Side-chain swaps in a nanobody against a MarR family regulator

The target is a MarR family transcriptional regulator, possibly a single domain of it. The site spans helices and neighbouring strands, with acidic side chains beside a hydrophobic patch.

Target sequence: MKARPEFRDRAEVDVTVLDALVGRPDDGMTVLELRAHVDADIDDIEDALSNLKADGLIDVNDEGGTLRIYPADRVVPDPTEQPETERSVIDSIRDRLGL

Starting nanobody: QVQLQESGGGLVQAGGSLTLSCAVSGLVSRVRKMGWFRQAPGKEREFVAAINLIFDPTYYTDSVKGRFTISRDNAKNTVFLQMNSLKPEDTAVYYCAAARYSYLKNVGDESEYDYWGQGTQVTVSS

Structure prediction before any mutation:
């Protein structure tokens, strides 16, 4: 699962980190788990986390001195959500079939 | 390169308060954790406090909890240590330290910190 489209116009590593978190939004990830999961330099991952935190796109929970990072709710797509363009196409097809 | 400069040390009576400052210069965007350590005469340097600069959690050694507060001012690239209810046993040279990475397994481990200041003396008289 990938972050919503409106949050993807940013550095590639930022998007890659955000997508990793969106893939397990309820479990979260530590920085070390992100190092193992994301194919990027640790410095680039740390920069991405700083950027995402500053933009309010991630949250953190402190679990006994270990920080777990979660995506903000607004970046996680709703599976039932449809782009407006797809809805318009669906409506056009429905009209042609006489529904 | 990162450079750290402590200030605010001095002589204070027991029960008093003092604020230490640590100004960060150079590649400040590469500093993701800051800490304070202290070394009393004849003792090993010990952990006092730390702050994660990405996510903001703070950590303290037990002997200072409730008396010391670590904080930051992002606009000035400065970290502070507010020391209240000072005791003679708080007498030490206080060092500011900075870490390149936000994750630390042992926040009190000196080897986790990449940059160090020169220290500022705090003396608490009875």
């Amino acid at each position: 699962m990938k972050a919503r489209p409106e949050f993807r116009d940013r550095a590639e590593v930022d998007v890659t980190v955000l997508d990793a978190l969106v893939g397990r939004p309820d479990d979260g990830m530590t920085v070390l788990e992100l190092r193992a999961h994301v194919d990027a330099d640790i410095d680039d991952i740390e920069d991405a986390l700083s950027n995402l935190k500053a933009d309010g796109l991630i949250d953190v929970n402190d679990e006994g001195g270990t920080l777990r990072i979660y995506p903000a709710d607004r970046v996680v797509p709703d599976p039932t959500e449809q782009p407006e363009t797809e809805r318009s196409v669906i409506d056009s097809i429905r009209d042609r079939l006489g529904l | 390169q990162v450079q750290l400069q402590e200030s605010g040390g001095g002589l204070v009576q027991a029960g008093g308060s003092l604020t230490l400052s640590c100004a960060v210069s150079g590649l400040v965007s590469r500093v993701r954790k800051m800490g304070w350590f202290r070394q009393a005469p004849g003792k090993e340097r010990e952990f006092v406090a730390a702050i994660n600069l990405i996510f903001d959690p703070t950590y303290y050694t037990d002997s200072v909890k409730g008396r010391f507060t670590i904080s930051r001012d992002n606009a000035k690239n400065t970290v502070f240590l507010q020391m209240n209810s000072l005791k003679p046993e708080d007498t030490a040279v206080y060092y500011c330290a900075a870490a390149r990475y936000s994750y630390l397994k042992n926040v009190g481990d000196e080897s986790e910190y990449d940059y160090w200041g020169q220290g500022t003396q705090v003396t608490v008289s009875s």

Numbering runs sequentially along each chain, without an antibody scheme. All structures and binding effects here are computed, not observed.

At the start, the binder's Arg30 and Arg32 in CDR1 and Arg100 in CDR3 gather around target Asp43. Binder Ser102 hydrogen-bonds to target Glu46, while Ile54 and Phe55 in CDR2 and Tyr101 and Tyr103 in CDR3 supply nonpolar contacts. Each variant is made from the baseline, the best design so far, and compared with it.

R100K+Y101M changes adjacent CDR3 residues: Arg100 forms a salt bridge with target Asp43, and Tyr101 rests against target Ile42. The pair is a predicted loss for binding. The variant cannot be placed reliably on the target, so its contacts are unknown and neither swap can be singled out.

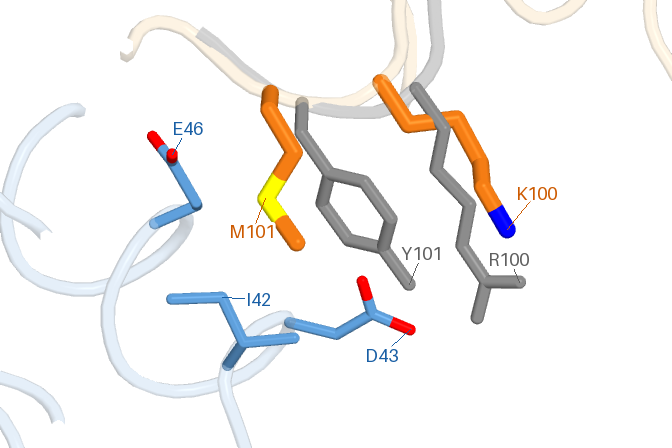
R100K+Y101M near target Ile42, Asp43 and Glu46, with old side chains gray, new ones orange and target residues blue. These views use one predicted model apiece and draw its polar contacts as dashes; the discussion ignores those that don't recur across predictions.

K105E reverses the charge of a CDR3 lysine that has no stable target contact. Predicted binding stays put. Glu105 only grazes target Thr30, Leu32, Gly65 and Thr66, probably too lightly for its charge to matter.

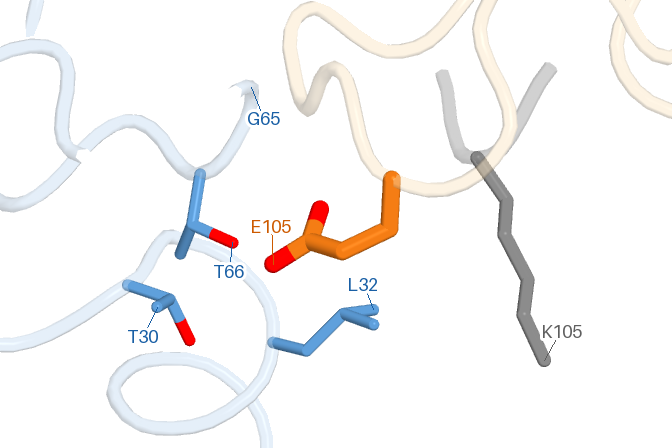
K105E beside target Thr30, Leu32, Gly65 and Thr66.

P57V+Y101L replaces a CDR2 proline that brushes target Asp62 and Leu67, along with the tyrosine on target Ile42. With these swaps, computed binding comes out far stronger, and the variant becomes the baseline. Val57 settles against target Leu67 and Leu101 keeps the Ile42 contact, although binder Arg32 loses its salt bridge and hydrogen bond to target Asp43. A closer hydrophobic fit may explain the gain, but the swaps' shares cannot be separated.

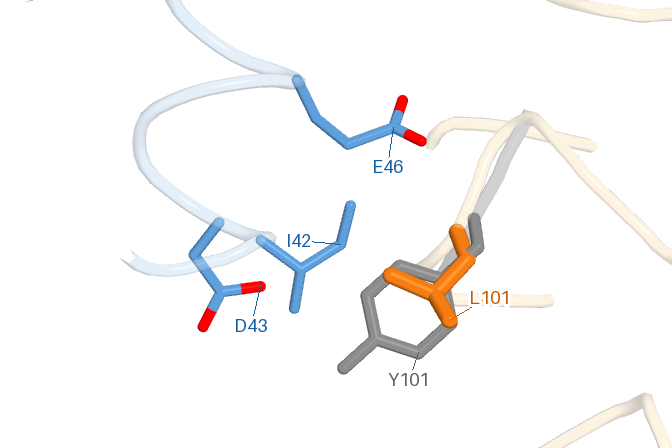
Y101L with target Ile42, Asp43 and Glu46.

V107P alters a CDR3 valine that makes no lasting contact with the target. Predicted affinity is flat. Pro107 also stays clear, and binder Arg32 regains its bonds to target Asp43 without evident benefit. The baseline stands.

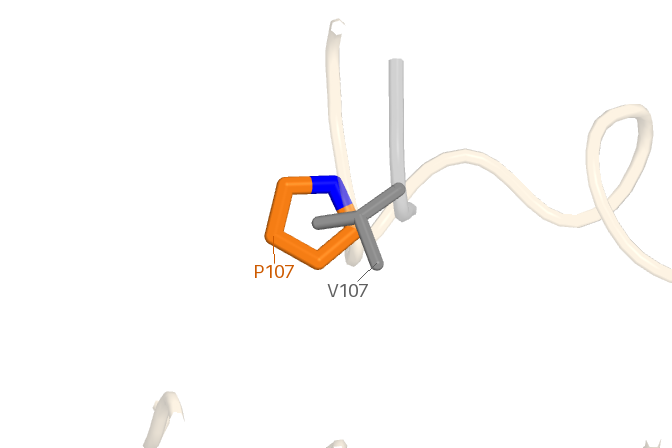
V107P, with no target residue close enough to draw.

I54M+R100K changes the CDR2 isoleucine lying against target Leu49, Ser50 and Lys53, and the arginine paired with target Asp43. The complex is predicted to form much less readily. Met54 no longer reaches Lys53, and Lys100 gives up Asp43 for a glancing contact with target Glu46. A new salt bridge from binder Arg32 to Glu46 does not compensate. Lysine keeps the charge but lacks arginine's reach and broad hydrogen-bonding group, though either swap could be responsible.

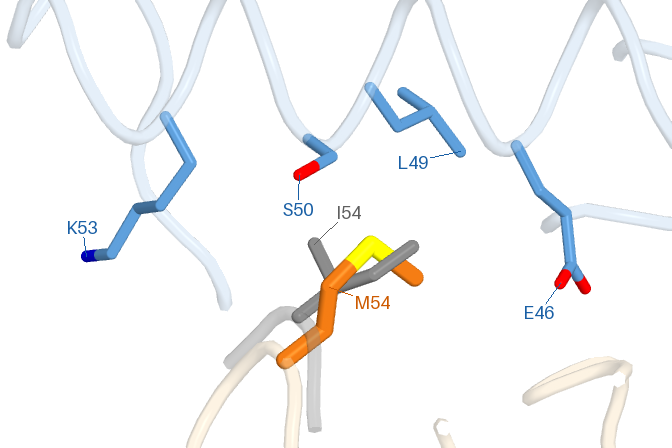
I54M with target Glu46, Leu49, Ser50 and Lys53.

Y103F removes the hydroxyl from the CDR3 ring that sits on target Val31 and Leu32. The computed verdict is essentially unchanged binding. Phe103 keeps only Val31, while binder Arg32 recovers its salt bridge to target Asp43 and binder Phe55 picks up target Asp59. The hydroxyl appears dispensable, but the swap is not adopted.

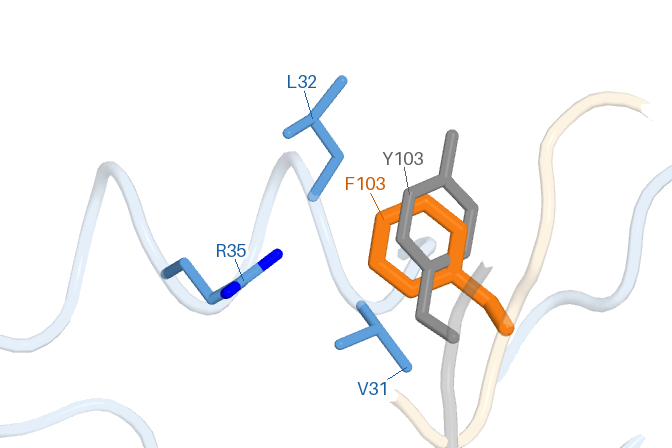
Y103F with target Val31, Leu32 and Arg35.

K33A+Y103F combines that same change, at the ring on target Val31 and Leu32, with shortening a CDR1 lysine that has no steady partner. This is a predicted gain for binding, and both swaps enter the baseline. Phe103 now touches target Val31, Leu67 and Ile69. Binder Arg32 again pairs with target Asp43, and binder Phe55 trades target Ile69 for Asp59. Since Y103F alone is neutral, K33A seems to matter, by itself or in combination. Ala33 makes no stable target contact, so its effect is presumably indirect.

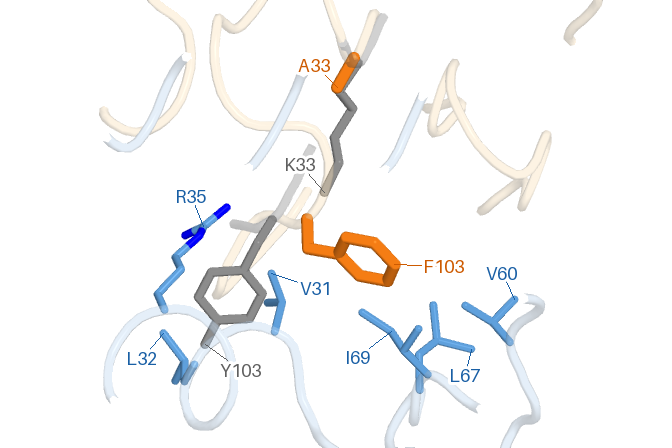
K33A+Y103F with target Val31, Leu32, Arg35, Val60, Leu67 and Ile69.

R32K+R100I replaces Arg32, which bridges to target Asp43 and Asp47 and leans on Glu46, and Arg100, which also pairs with Asp43. Predicted binding goes down sharply. Lys32 retains Asp47 and Glu46, but Ile100 merely skims Asp43 and Glu46. Neither position now forms a salt bridge with Asp43, a likely cause of the drop.

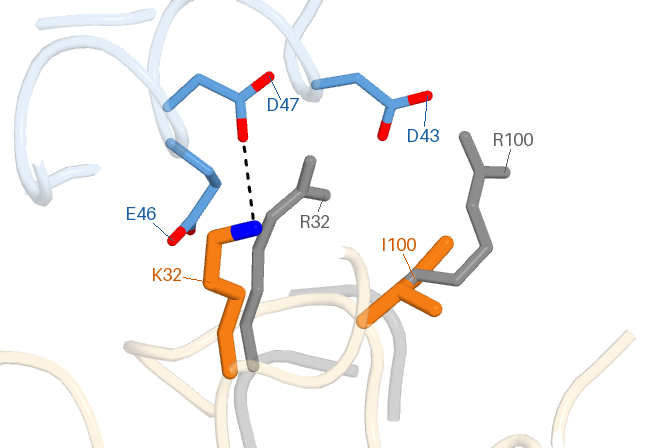
R32K+R100I with target Asp43, Glu46 and Asp47.

K105E returns on the current baseline, where Lys105 still has no stable target contact. Modelled binding comes out about equal to the baseline's. Glu105 finds no steady partner either, again suggesting that charge here matters little, and the lysine stays.

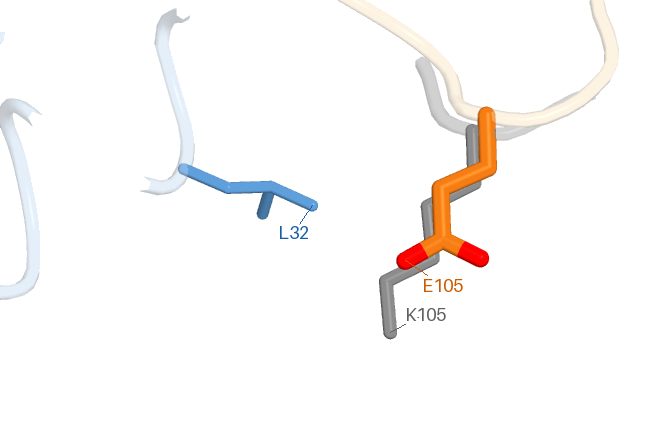
K105E near target Leu32.

R100F+F103L changes the arginine on target Asp43 and the ring on target Val31, Leu67 and Ile69. Predicted affinity is down by a wide margin. Neither new side chain holds a contact. Binder Arg32 also loses its salt bridge to Asp43, and binder Phe55 shifts from target Asp59 back to Ile69. Charge pairing and hydrophobic packing suffer together, so the cost cannot be assigned to one swap.

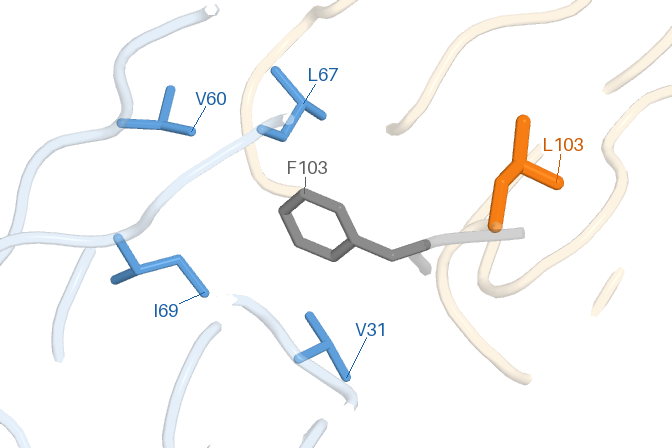
F103L with target Val31, Val60, Leu67 and Ile69.

I54F puts an aromatic ring in place of the isoleucine against target Leu49, Ser50 and Lys53. In the model, the complex forms far less readily. No dependable binding arrangement emerges. As this is a lone swap, it suggests that the spot on the helix suits isoleucine's compact, branched shape and that hydrophobicity is not enough.

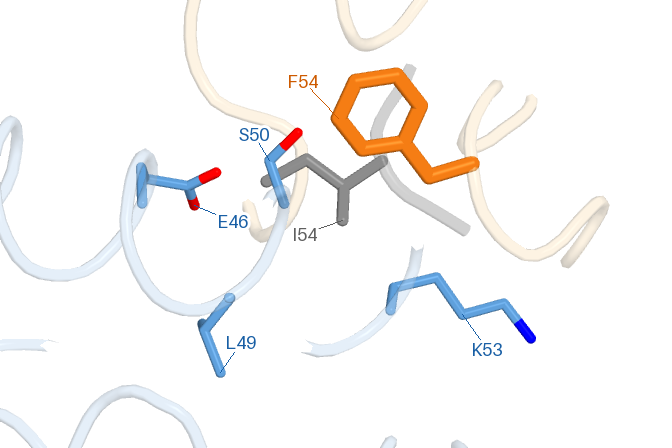
I54F with target Glu46, Leu49, Ser50 and Lys53.

R32E reverses the charge of the CDR1 residue engaging target Asp43, Glu46 and Asp47. The predicted verdict is greatly reduced binding. Glu32 keeps no stable contact, as expected of a carboxylate facing an acidic cluster. Binder Phe103 gains a backbone hydrogen bond to target Glu46 and contact with Leu49, but these do not make up the loss.

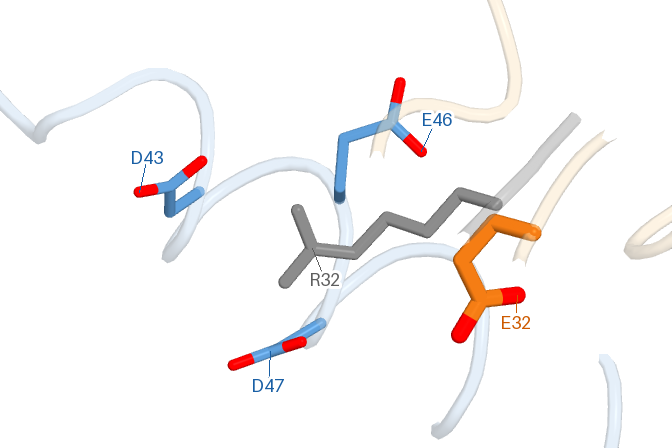
R32E with target Asp43, Glu46 and Asp47.

V107P is tried again, now alongside Ala33 and Phe103, with Val107 still making no lasting target contact. It is a predicted gain for binding and joins the baseline. Pro107 has no steady partner either, so contacts do not explain the result. Proline may stiffen CDR3 in a useful shape, but given its earlier neutral result, any benefit seems to depend on the background.

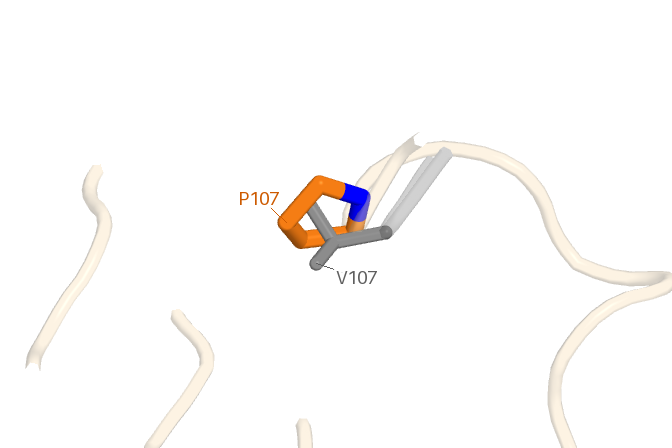
V107P, with no target residue within drawing range.

I54M+R100T revisits the isoleucine on target Leu49, Ser50 and Lys53 and the arginine on target Asp43. Computed binding goes down steeply, and the variant's position on the target is uncertain. Threonine is short and uncharged and cannot form the salt bridge, though the flexible methionine may also contribute.

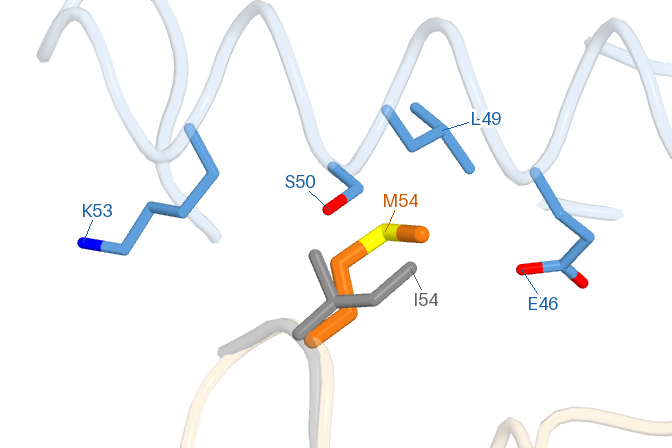
I54M, with the variant laid onto the earlier design's pose, near target Glu46, Leu49, Ser50 and Lys53.

R32Y+F55E changes the arginine at target Asp43, Glu46 and Asp47, and the CDR2 ring nestled against target Lys53, Ile58, Asp59 and Val60. Predicted binding comes out far weaker than the baseline's, with no trustworthy placement. One swap removes a positive charge from the acidic cluster and the other brings a negative charge to a largely nonpolar surface. Either could plausibly account for the result.

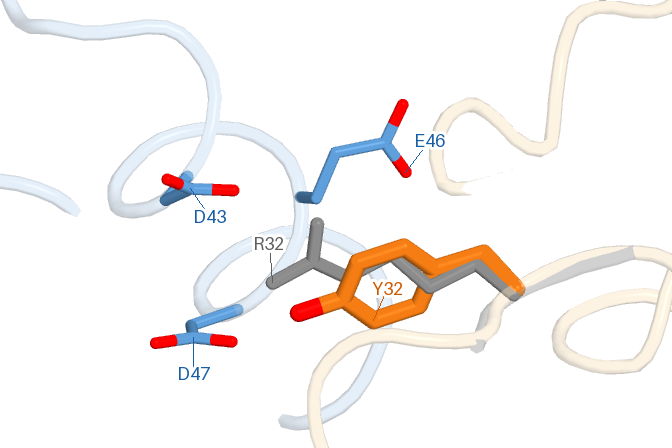
R32Y, with the variant laid onto the earlier design's pose, near target Asp43, Glu46 and Asp47.

F55Y adds only a hydroxyl to the ring against target Lys53, Ile58, Asp59 and Val60. Predicted affinity is down heavily, and the model settles on no reliable complex. The ring may sit too snugly to admit an extra polar group, or the hydroxyl may be buried without a partner.

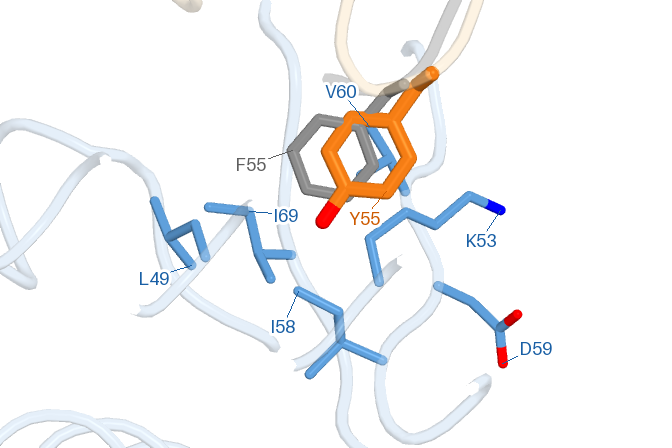
F55Y with target Leu49, Lys53, Ile58, Asp59, Val60 and Ile69.

F55V+L101W shrinks that same ring on target Lys53, Ile58, Asp59 and Val60, and enlarges the leucine touching target Arg35 and Ile42. The complex is expected to form much less readily. Val55 reaches only Val60, and Trp101 only Ile42. Binder Arg32 moves its salt bridge from target Asp43 to Glu46, binder Ile54 loses Lys53, and both Ile54 and binder Phe103 pick up Glu46. An underfilled pocket, crowding by tryptophan, or both may be displacing the nanobody.

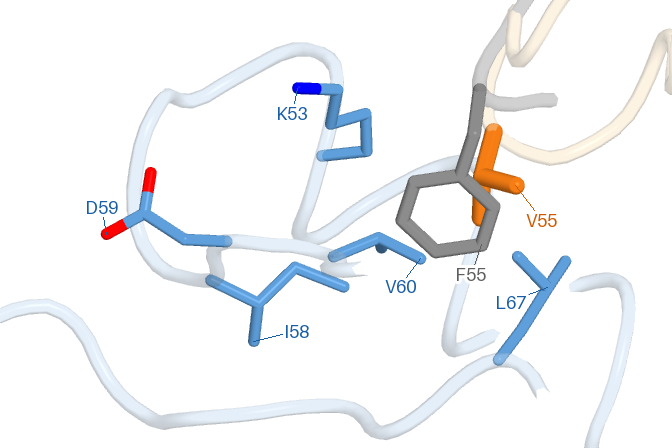
F55V with target Lys53, Ile58, Asp59, Val60 and Leu67.

F103I exchanges the ring on target Val31, Val60, Leu67 and Ile69 for a branched aliphatic side chain. The computed verdict is roughly unchanged binding. Ile103 keeps all but Val60, suggesting that this patch does not require an aromatic residue. Phe103 stays.

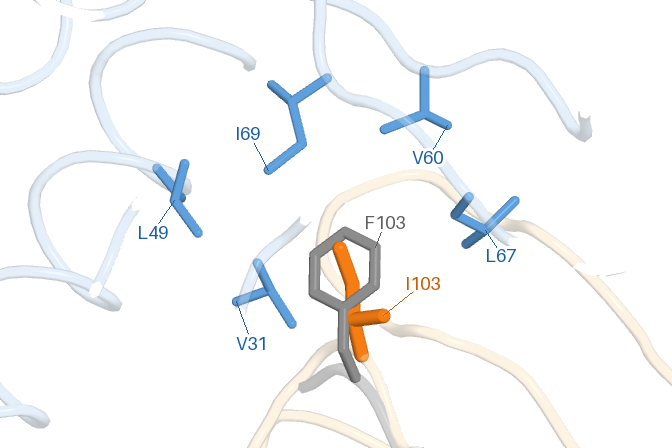
F103I with target Val31, Leu49, Val60, Leu67 and Ile69.

The best design overall is K33A+P57V+Y101L+Y103F+V107P. It is predicted to bind far better than the start, with a confidently modelled interface.

Final nanobody: QVQLQESGGGLVQAGGSLTLSCAVSGLVSRVRAMGWFRQAPGKEREFVAAINLIFDVTYYTDSVKGRFTISRDNAKNTVFLQMNSLKPEDTAVYYCAAARLSFLKNPGDESEYDYWGQGTQVTVSS

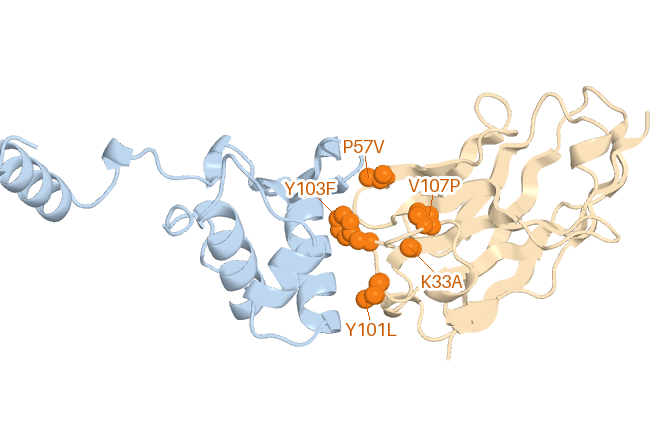
The whole final complex, with the target pale blue, the binder pale orange and side chains that differ from the start as orange spheres.

The predictions favor a binder that meets the target's Asp43, Glu46 and Asp47 with arginines and hydrogen bonds. In the best design, binder Arg30, Arg32 and Arg100 all pair with Asp43, Arg32 also pairs with Asp47, and Ser102 bonds to Glu46. An acid at binder position 32 is strongly disfavored. Every variant lacking Arg100 also fares worse, including those with lysine, although each carries a second swap.

On the nonpolar surface, the predictions favor a precise fit in CDR2: Ile54 against target Leu49, Ser50 and Lys53, and Phe55 against target Lys53 and the Ile58 to Val60 strand. Avoid phenylalanine at 54 and even an added hydroxyl at 55. Binder Val57 on target Leu67 and binder Leu101 on target Ile42 are favored as a pair. Binder position 103 accepts phenylalanine or isoleucine over target Val31, Leu67 and Ile69. Away from direct contact, binder Ala33 and Pro107 are favored in this background, while position 105 tolerates either charge.